# Side-chain replacements in a minibinder against ferredoxin

The target is a ferredoxin from Lactobacillales, or possibly one domain of it. Ferredoxins are small iron-sulfur proteins that carry electrons.

Target sequence: MPKFYTKVDQEKCIACGLCQIKAPQIYEYTEDGLAYNLIDQNTGQMPLPDALISEFKLAYTACPTNAILRKSEPFNASPSIITNN

Starting minibinder, 92 residues: PNWEKFADAISKYNKYKNGELDEDNEKELKEVAKILGEEAREFFEEIVKRLDRRLKKATSKERIERIKKIKERAKDFLKEILDFVRKILRNQ

Modelled complex:
């Protein structure tokens, strides 16, 4: 089964607060209100626990600027010219 | 209430920007543009109000500048939305 990986693109975040209201176990915010994935410190390198997928989907849908990123593989994998992907 | 409808419209707009919803879907794009044209201004006005409250509490130059940048991003996105609405709903 594919995994869900998530991080917030803080360049797109407008500090509306909706994602942490919908998914308080996944998203927290900085002093300035910018959201981040608290589970992996916004690296996008740890898969979401299965139990949190439902609240993730609610937060993902509620983000007005599409700042919540989603992949089926880790973000920022260490690059290798030969085989790392 | 309007958040679900607005969020769905934003999701479809993002698909359009990414080339995942092409202009052959004229009826769907017009529906998205109508919803965004009706709702975006009020939604972003509320966000700006929240950011202005944070600016009143901010005491450091660095935090003030960060909040100002967030506010500019919100205004820029609203303008982008309204430009899309005008493009799609242009009646010539």
């Amino acid at each position: 089964m594919p995994k869900f990986y998530t991080k917030v693109d803080q360049e797109k975040c407008i500090a509306c607060g909706l994602c942490q209201i919908k998914a308080p176990q996944i998203y927290e915010y900085t002093e300035d209100g910018l959201a981040y994935n608290l589970i992996d410190q916004n690296t996008g390198q740890m898969p979401l626990p299965d139990a949190l997928i439902s609240e993730f989907k609610l937060a993902y849908t509620a983000c007005p600027t599409n700042a919540i990123l989603r992949k089926s593989e880790p973000f920022n994998a260490s690059p290798s010219i030969i085989t790392n992907n | 209430p309007n958040w679900e409808k607005f969020a769905d419209a934003i999701s479809k707009y993002n698909k359009y920007k990414n080339g995942e919803l092409d202009e052959d879907n004229e009826k769907e794009l017009k529906e998205v543009a109508k919803i965004l044209g009706e709702e975006a201004r009020e939604f972003f006005e509320e966000i700006v109000k929240r950011l202005d409250r944070r600016l009143k509490k901010a005491t450091s130059k660095e935090r003030i500048e960060r909040i100002k940048k967030i506010k500019e991003r919100a205004k820029d996105f609203l303008k982008e939305i309204l430009d899309f609405v005008r493009k799609i709903l242009r009646n010539q």

The site consists mostly of loops. It includes the target's nonpolar I14, C16, L18, L34 and P64, along with acidic E11, E31 and D32. All structures and outcomes here are computed predictions, untested by experiment.

Each variant is compared with the parent sequence, meaning the best design so far. Replacements are always in the binder.

## R63->Y

Problem: R63, in helix 3, rests against target E31 and forms a salt bridge with D32. Would R63->Y give a better binder?

Solution: No, an equivalent one is predicted, and the parent sequence stays. Y63 lies against target D32 and hydrogen-bonds to it, which may make up for the lost charge pair.

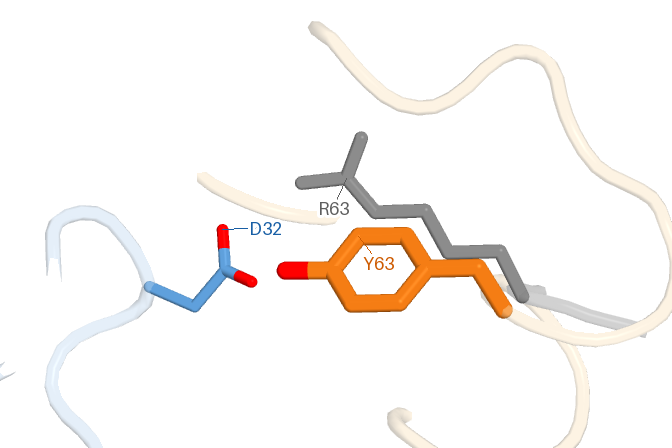
R63->Y beside target D32, with the old side chain gray, the new one orange and the target blue. The close-ups each come from a single predicted structure, whose polar contacts are dashed; some don't hold up in repeat predictions, and the text doesn't count them.

## R54->E

Problem: R54, in helix 2, only grazes target A15, D32 and G33. Is R54->E enhancing, neutral or detrimental for affinity?

Solution: Neutral, as modelled, and it is not kept. E54 just reaches target E31, while binder R50 gains a hydrogen bond to the target's A15 backbone. Position 54 seems to contribute little in this parent sequence.

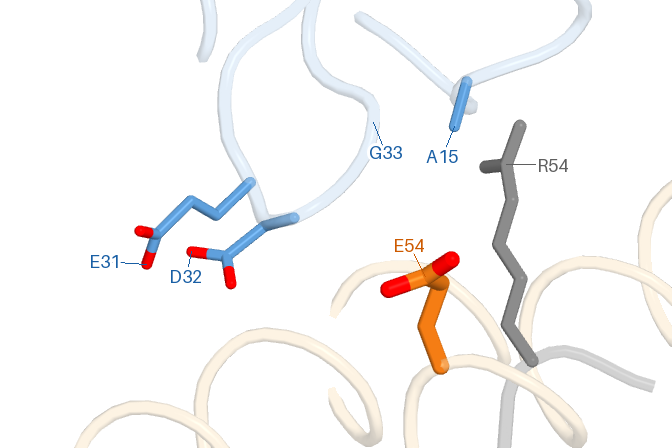
R54->E with target A15, E31, D32 and G33.

## I47->Y/R63->Q

Problem: I47, in helix 2, sits against target I14 and C16, and R63 pairs with target D32. Does I47->Y/R63->Q compromise binding?

Solution: Yes, predicted binding suffers, and the pair is dropped. The variant cannot be placed reliably on the target, so no contacts show which replacement is responsible.

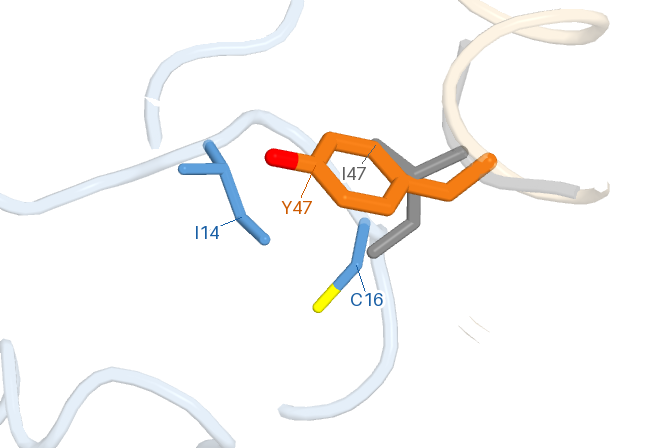
I47->Y overlaid on the parent's pose, with target I14 and C16.

## K15->F

Problem: K15, in helix 1, has no lasting contact with the target. Would ordering K15->F get me a better binder?

Solution: Yes, a better binder is predicted, and it becomes the parent sequence. F15 leans on target T61, and binder S11 gains hydrogen bonds to T61 and to the backbone of T61 and A62. The ring probably settles helix 1 where these polar groups can meet.

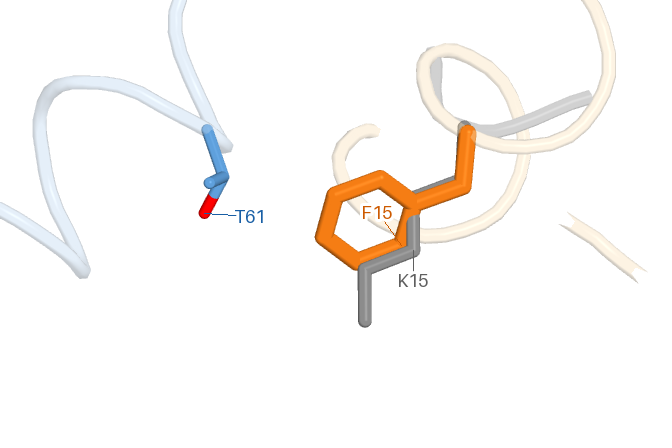
K15->F with target T61.

## E42->A/E62->K

Problem: Neither E42 in helix 2 nor E62 in helix 3 steadily touches the target. How would you classify the effect of E42->A/E62->K on affinity?

Solution: Neutral in the prediction, so the parent sequence stands. Neither new side chain engages the target, which probably explains why. Target I14 loses contact with binder F44 and A74 but gains F77.

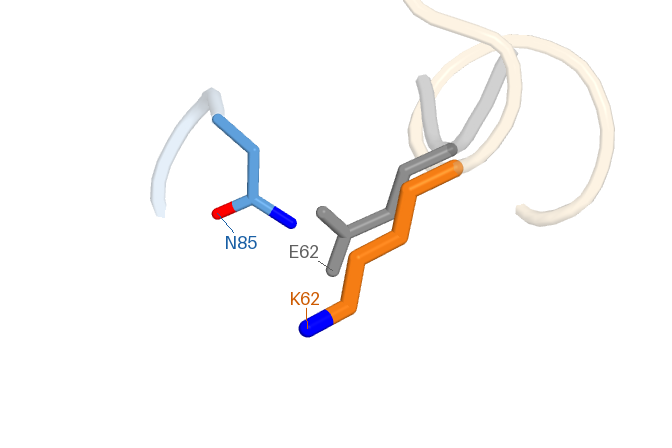
E62->K with target N85.

## F15->Y/I70->F

Problem: F15 touches target T61, while I70, in helix 3, nestles against target I14 and L34. Is binding compromised by F15->Y/I70->F?

Solution: Yes, it is expected to weaken, and both are discarded. No dependable bound arrangement emerges. A phenyl ring may be too bulky at position 70, but the added hydroxyl at 15 could also be responsible.

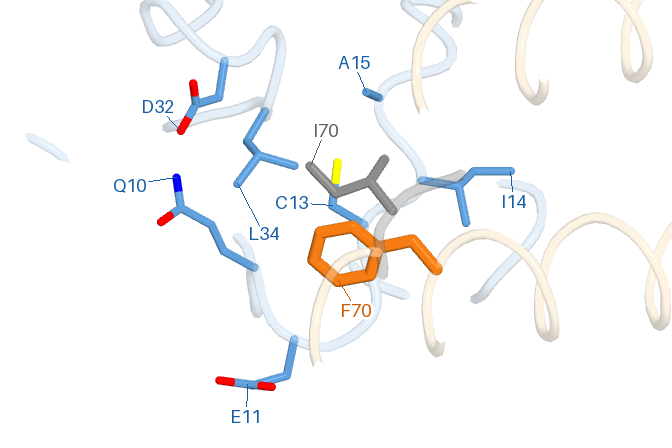
I70->F among target residues including I14, D32 and L34.

## A7->L/R73->V

Problem: A7, in helix 1, touches target L18. R73, in helix 3, lies along target E11 and K12 and hydrogen-bonds to the backbone of Q10, E11 and C13. Would A7->L/R73->V make a better binder?

Solution: No, a worse one is predicted, and it is set aside. L7 still meets target L18, and V73 touches K12 and I14. Binder K69 gains a salt bridge to target E11, but binder D8 loses its bridge to K22, I10 its contact with A62, and S11 a hydrogen bond to T61. Valine's side chain cannot bond to backbone carbonyls as arginine's does, a likely cost, though L7 may also disturb helix 1.

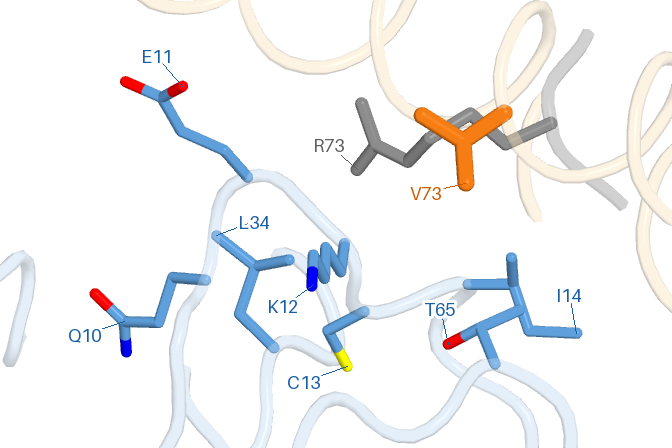
R73->V beside the target loop from Q10 to I14.

## I47->Y

Problem: In the current parent sequence, I47 rests on target C16. Is I47->Y alone enhancing, neutral or detrimental?

Solution: Detrimental to computed affinity, so I47 stays. Y47 contacts target A15 and C16, and binder F6 reaches L18, but binder S11 and R73 lose hydrogen bonds to the backbone of T61 and Q10, respectively. The larger ring may shift the binder's seating, and may also have hurt I47->Y/R63->Q.

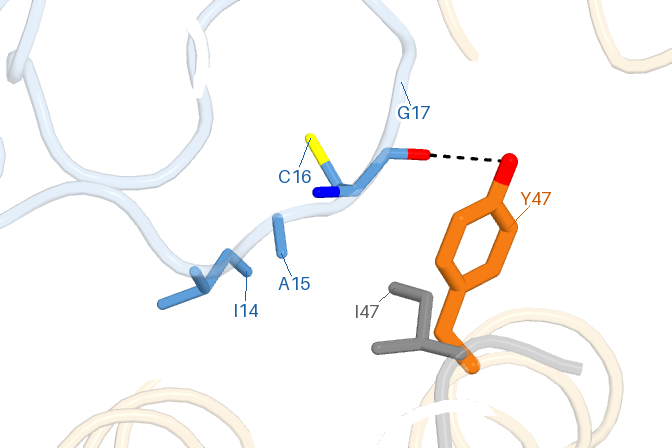
I47->Y with target I14, A15, C16 and G17.

## N14->T

Problem: N14, in helix 1, hydrogen-bonds to the backbone of target T61 and C63. Does N14->T compromise binding?

Solution: Yes, modelled binding is weaker, and N14 is retained. T14 merely brushes target T61, C63 and N66. Threonine is polar too, but apparently too short to make the amide's bonds.

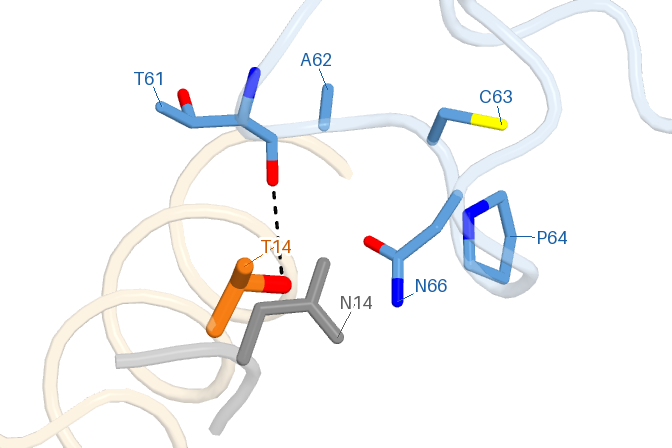
N14->T with target T61 to P64 and N66.

## E4->H/F44->V

Problem: E4, in helix 1, forms a salt bridge with target K22, and F44, in helix 2, touches target I14. Would ordering E4->H/F44->V improve on the binder I have?

Solution: Yes, by prediction, and this is the new parent sequence. H4 lies against target I21, V44 makes no consistent target contact, and binder F77 picks up I14. That repacking may make the ring at 44 dispensable, but neither replacement can be credited alone.

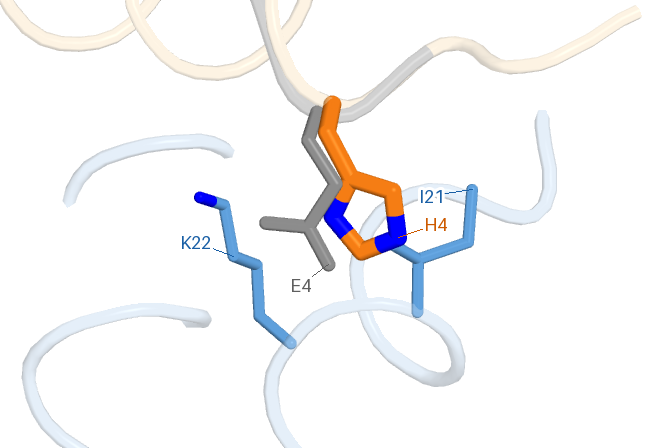
E4->H with target I21 and K22.

## W3->Y/E65->K

Problem: W3, in a loop, contacts target I21, while E65, in helix 3, has no regular target partner. Is W3->Y/E65->K enhancing, neutral or detrimental?

Solution: Neutral for predicted affinity, and neither is carried forward. Y3 meets target L18 instead, and K65 remains unengaged. One aromatic contact seems to stand in for another.

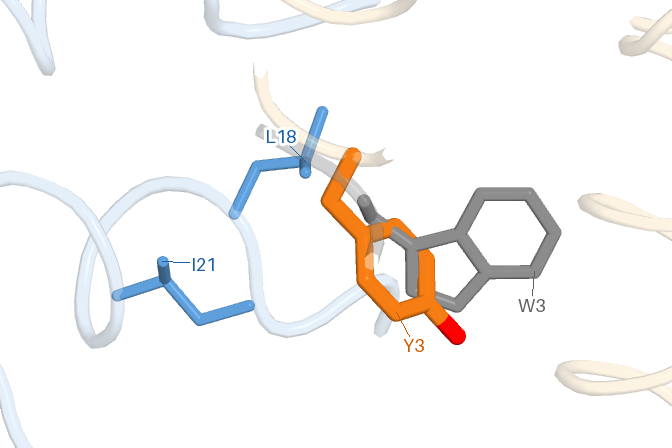
W3->Y with target L18 and I21.

## F43->R/R73->I

Problem: F43, in helix 2, covers target C16 and L18, and R73 bonds to the backbone of target Q10, E11 and C13. Does F43->R/R73->I compromise binding?

Solution: Yes, predicted binding is far worse, and the variant is rejected. Its position on the target is uncertain, so the cause can only be inferred: it brings a charge to a nonpolar patch while removing the hydrogen-bond donors at 73.

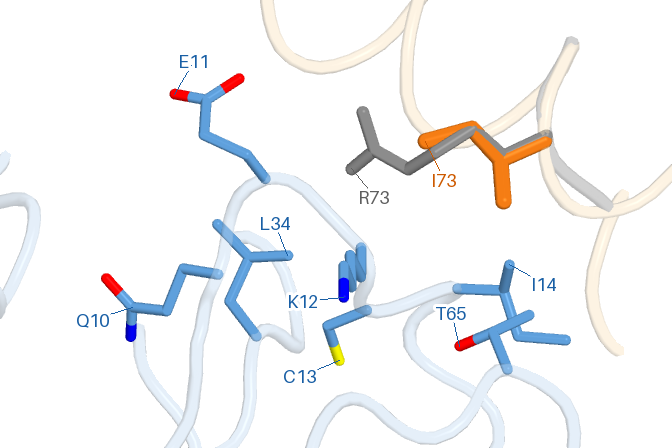
R73->I overlaid on the parent's pose, with target Q10 to I14, L34 and T65.

## R66->Y/F77->L

Problem: In helix 3, R66 forms a salt bridge with target D32 and touches target I82, while F77 sits on target I14 and P64. Would R66->Y/F77->L give a better binder?

Solution: No, a worse one is expected, so the parent sequence is unchanged. Y66 bonds to the target's Q10 backbone and touches L34, and L77 keeps only P64. The missing salt bridge, the reduced cover of I14, or both may outweigh the new contacts.

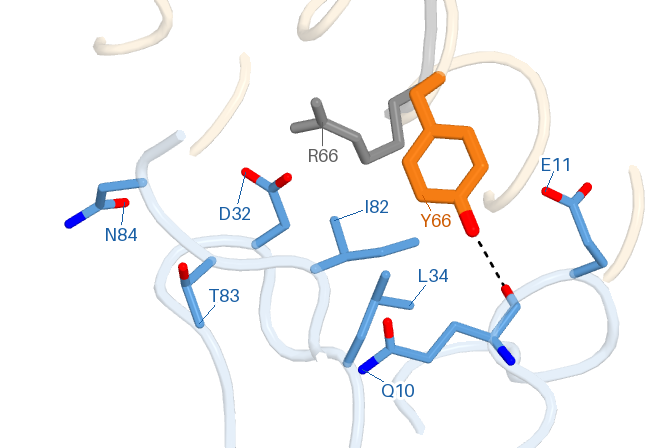
R66->Y with target residues including Q10, D32, L34 and I82.

## R66->L/R73->Y

Problem: R66 pairs with target D32, and R73 holds the backbone of target Q10, E11 and C13. How would you classify the effect of R66->L/R73->Y?

Solution: Strongly detrimental to modelled affinity, and it is not adopted. There is no trustworthy complex to inspect. Losing both arginines' polar contacts is a plausible cause, though their shares cannot be separated.

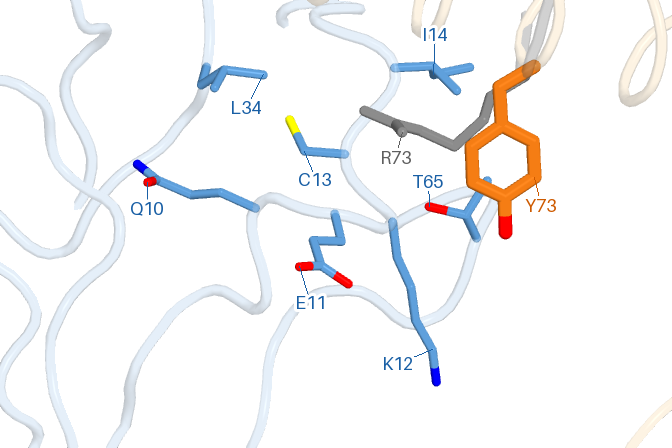
R73->Y with target Q10 to I14, L34 and T65.

## A7->S/E39->Q

Problem: A7 touches target L18, and E39, in helix 2, has no stable target contact. Does A7->S/E39->Q compromise binding?

Solution: It doesn't; it is predicted to strengthen it, and both enter the parent sequence. S7 hydrogen-bonds to target K22, while Q39 remains unengaged. Binder R66 gains contact with target L34, and F77 with T65; binder H4 leaves I21, and D8 loses its bridge to K22. The small hydroxyl may suit the lysine, although removing a negative charge at 39 could also help near an acidic site.

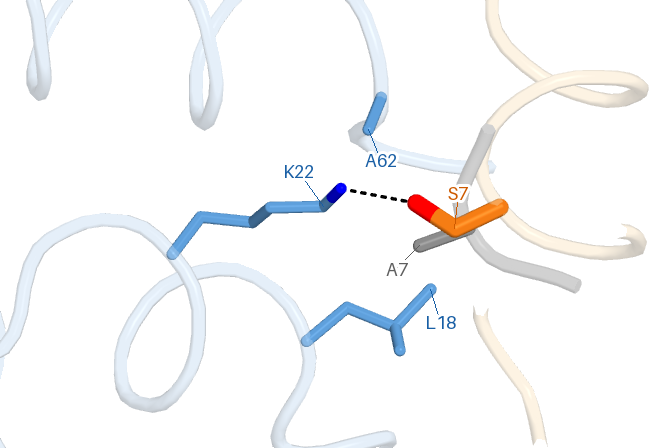
A7->S with target L18, K22 and A62.

## L51->Q/L82->D

Problem: L51, in helix 2, skims target A15 and D32, and binder L82, in helix 3, has no persistent target contact. Would ordering L51->Q/L82->D give me a better binder?

Solution: Yes, a better one is computed, and it becomes the parent sequence. Q51 and binder R54 both gain hydrogen bonds to the target's D32 backbone, while D82 finds no target partner. Binder R50 loses its bond to the C16 backbone, and I67 its contact with D32. An amide plausibly suits this stretch of backbone better than leucine, but it is not tested alone.

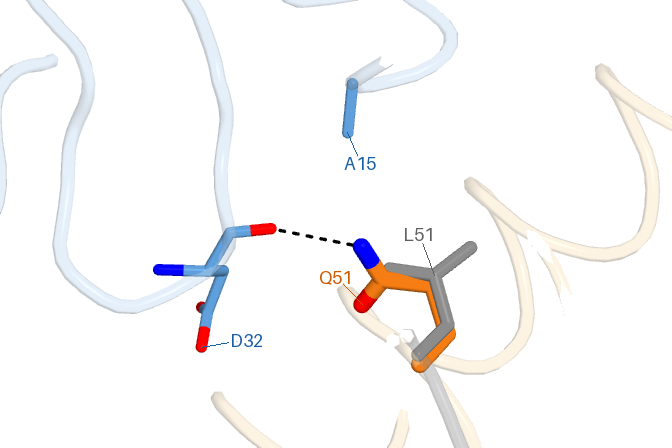
L51->Q with target A15 and D32.

## K49->R/E62->K

Problem: K49, in helix 2, and E62 both lack steady target partners. Is K49->R/E62->K enhancing, neutral or detrimental?

Solution: Neutral, as predicted, and the parent sequence stays. R49 does not engage the target and K62 only grazes target N85, probably too little to matter.

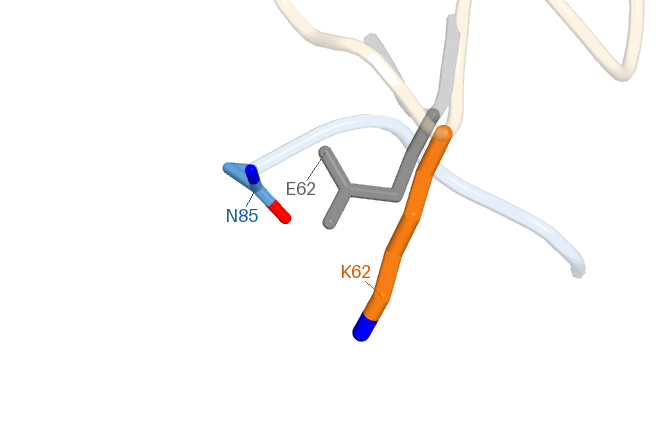
E62->K with target N85.

## What does this target want from a binder?

The best design carries E4->H/A7->S/K15->F/E39->Q/F44->V/L51->Q/L82->D. It is predicted to bind far better than the start, and its interface is modelled with confidence.

Final sequence: PNWHKFSDAISKYNFYKNGELDEDNEKELKEVAKILGEQAREFVEEIVKRQDRRLKKATSKERIERIKKIKERAKDFLKEIDDFVRKILRNQ

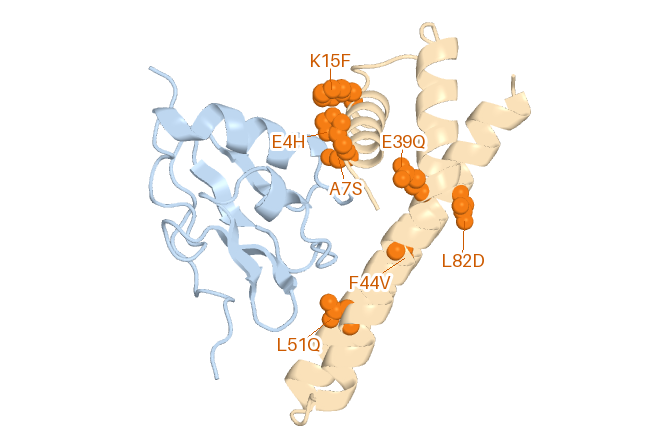
The whole final complex, with the target pale blue, the binder pale orange and side chains that differ from the start as orange spheres.

The predictions favor a nonpolar center ringed by side chains that hydrogen-bond to the target's backbone. In the center, binder F43, I47, I70, A74 and F77 cover target I14, C16, L18, L34 and P64. Isoleucine is preferred to tyrosine at 47. A charge at 43, a ring at 70 and a smaller residue at 77 also look risky, though each appears only in a pair.

In helix 1, the clearest evidence favors phenylalanine at 15, against target T61, and asparagine at 14, reaching the backbone of T61 and C63. Serines at 7 and 11 add bonds to target K22 and T61.

In helix 3, the predictions favor arginine at 73 for the backbone of target Q10, E11 and C13. Every variant lacking it fares worse, although each has a second replacement. Around target D32, the favored design offers hydrogen-bond donors and positive charge through Q51, R54, R63 and R66, with 54 and 63 tolerating the replacements tried in the starting design.

The predictions thus argue against crowding the center or trading the backbone bonds at 14 and 73 for simple packing. They show little gain from variants whose replacements all stay off the interface or at its fringe.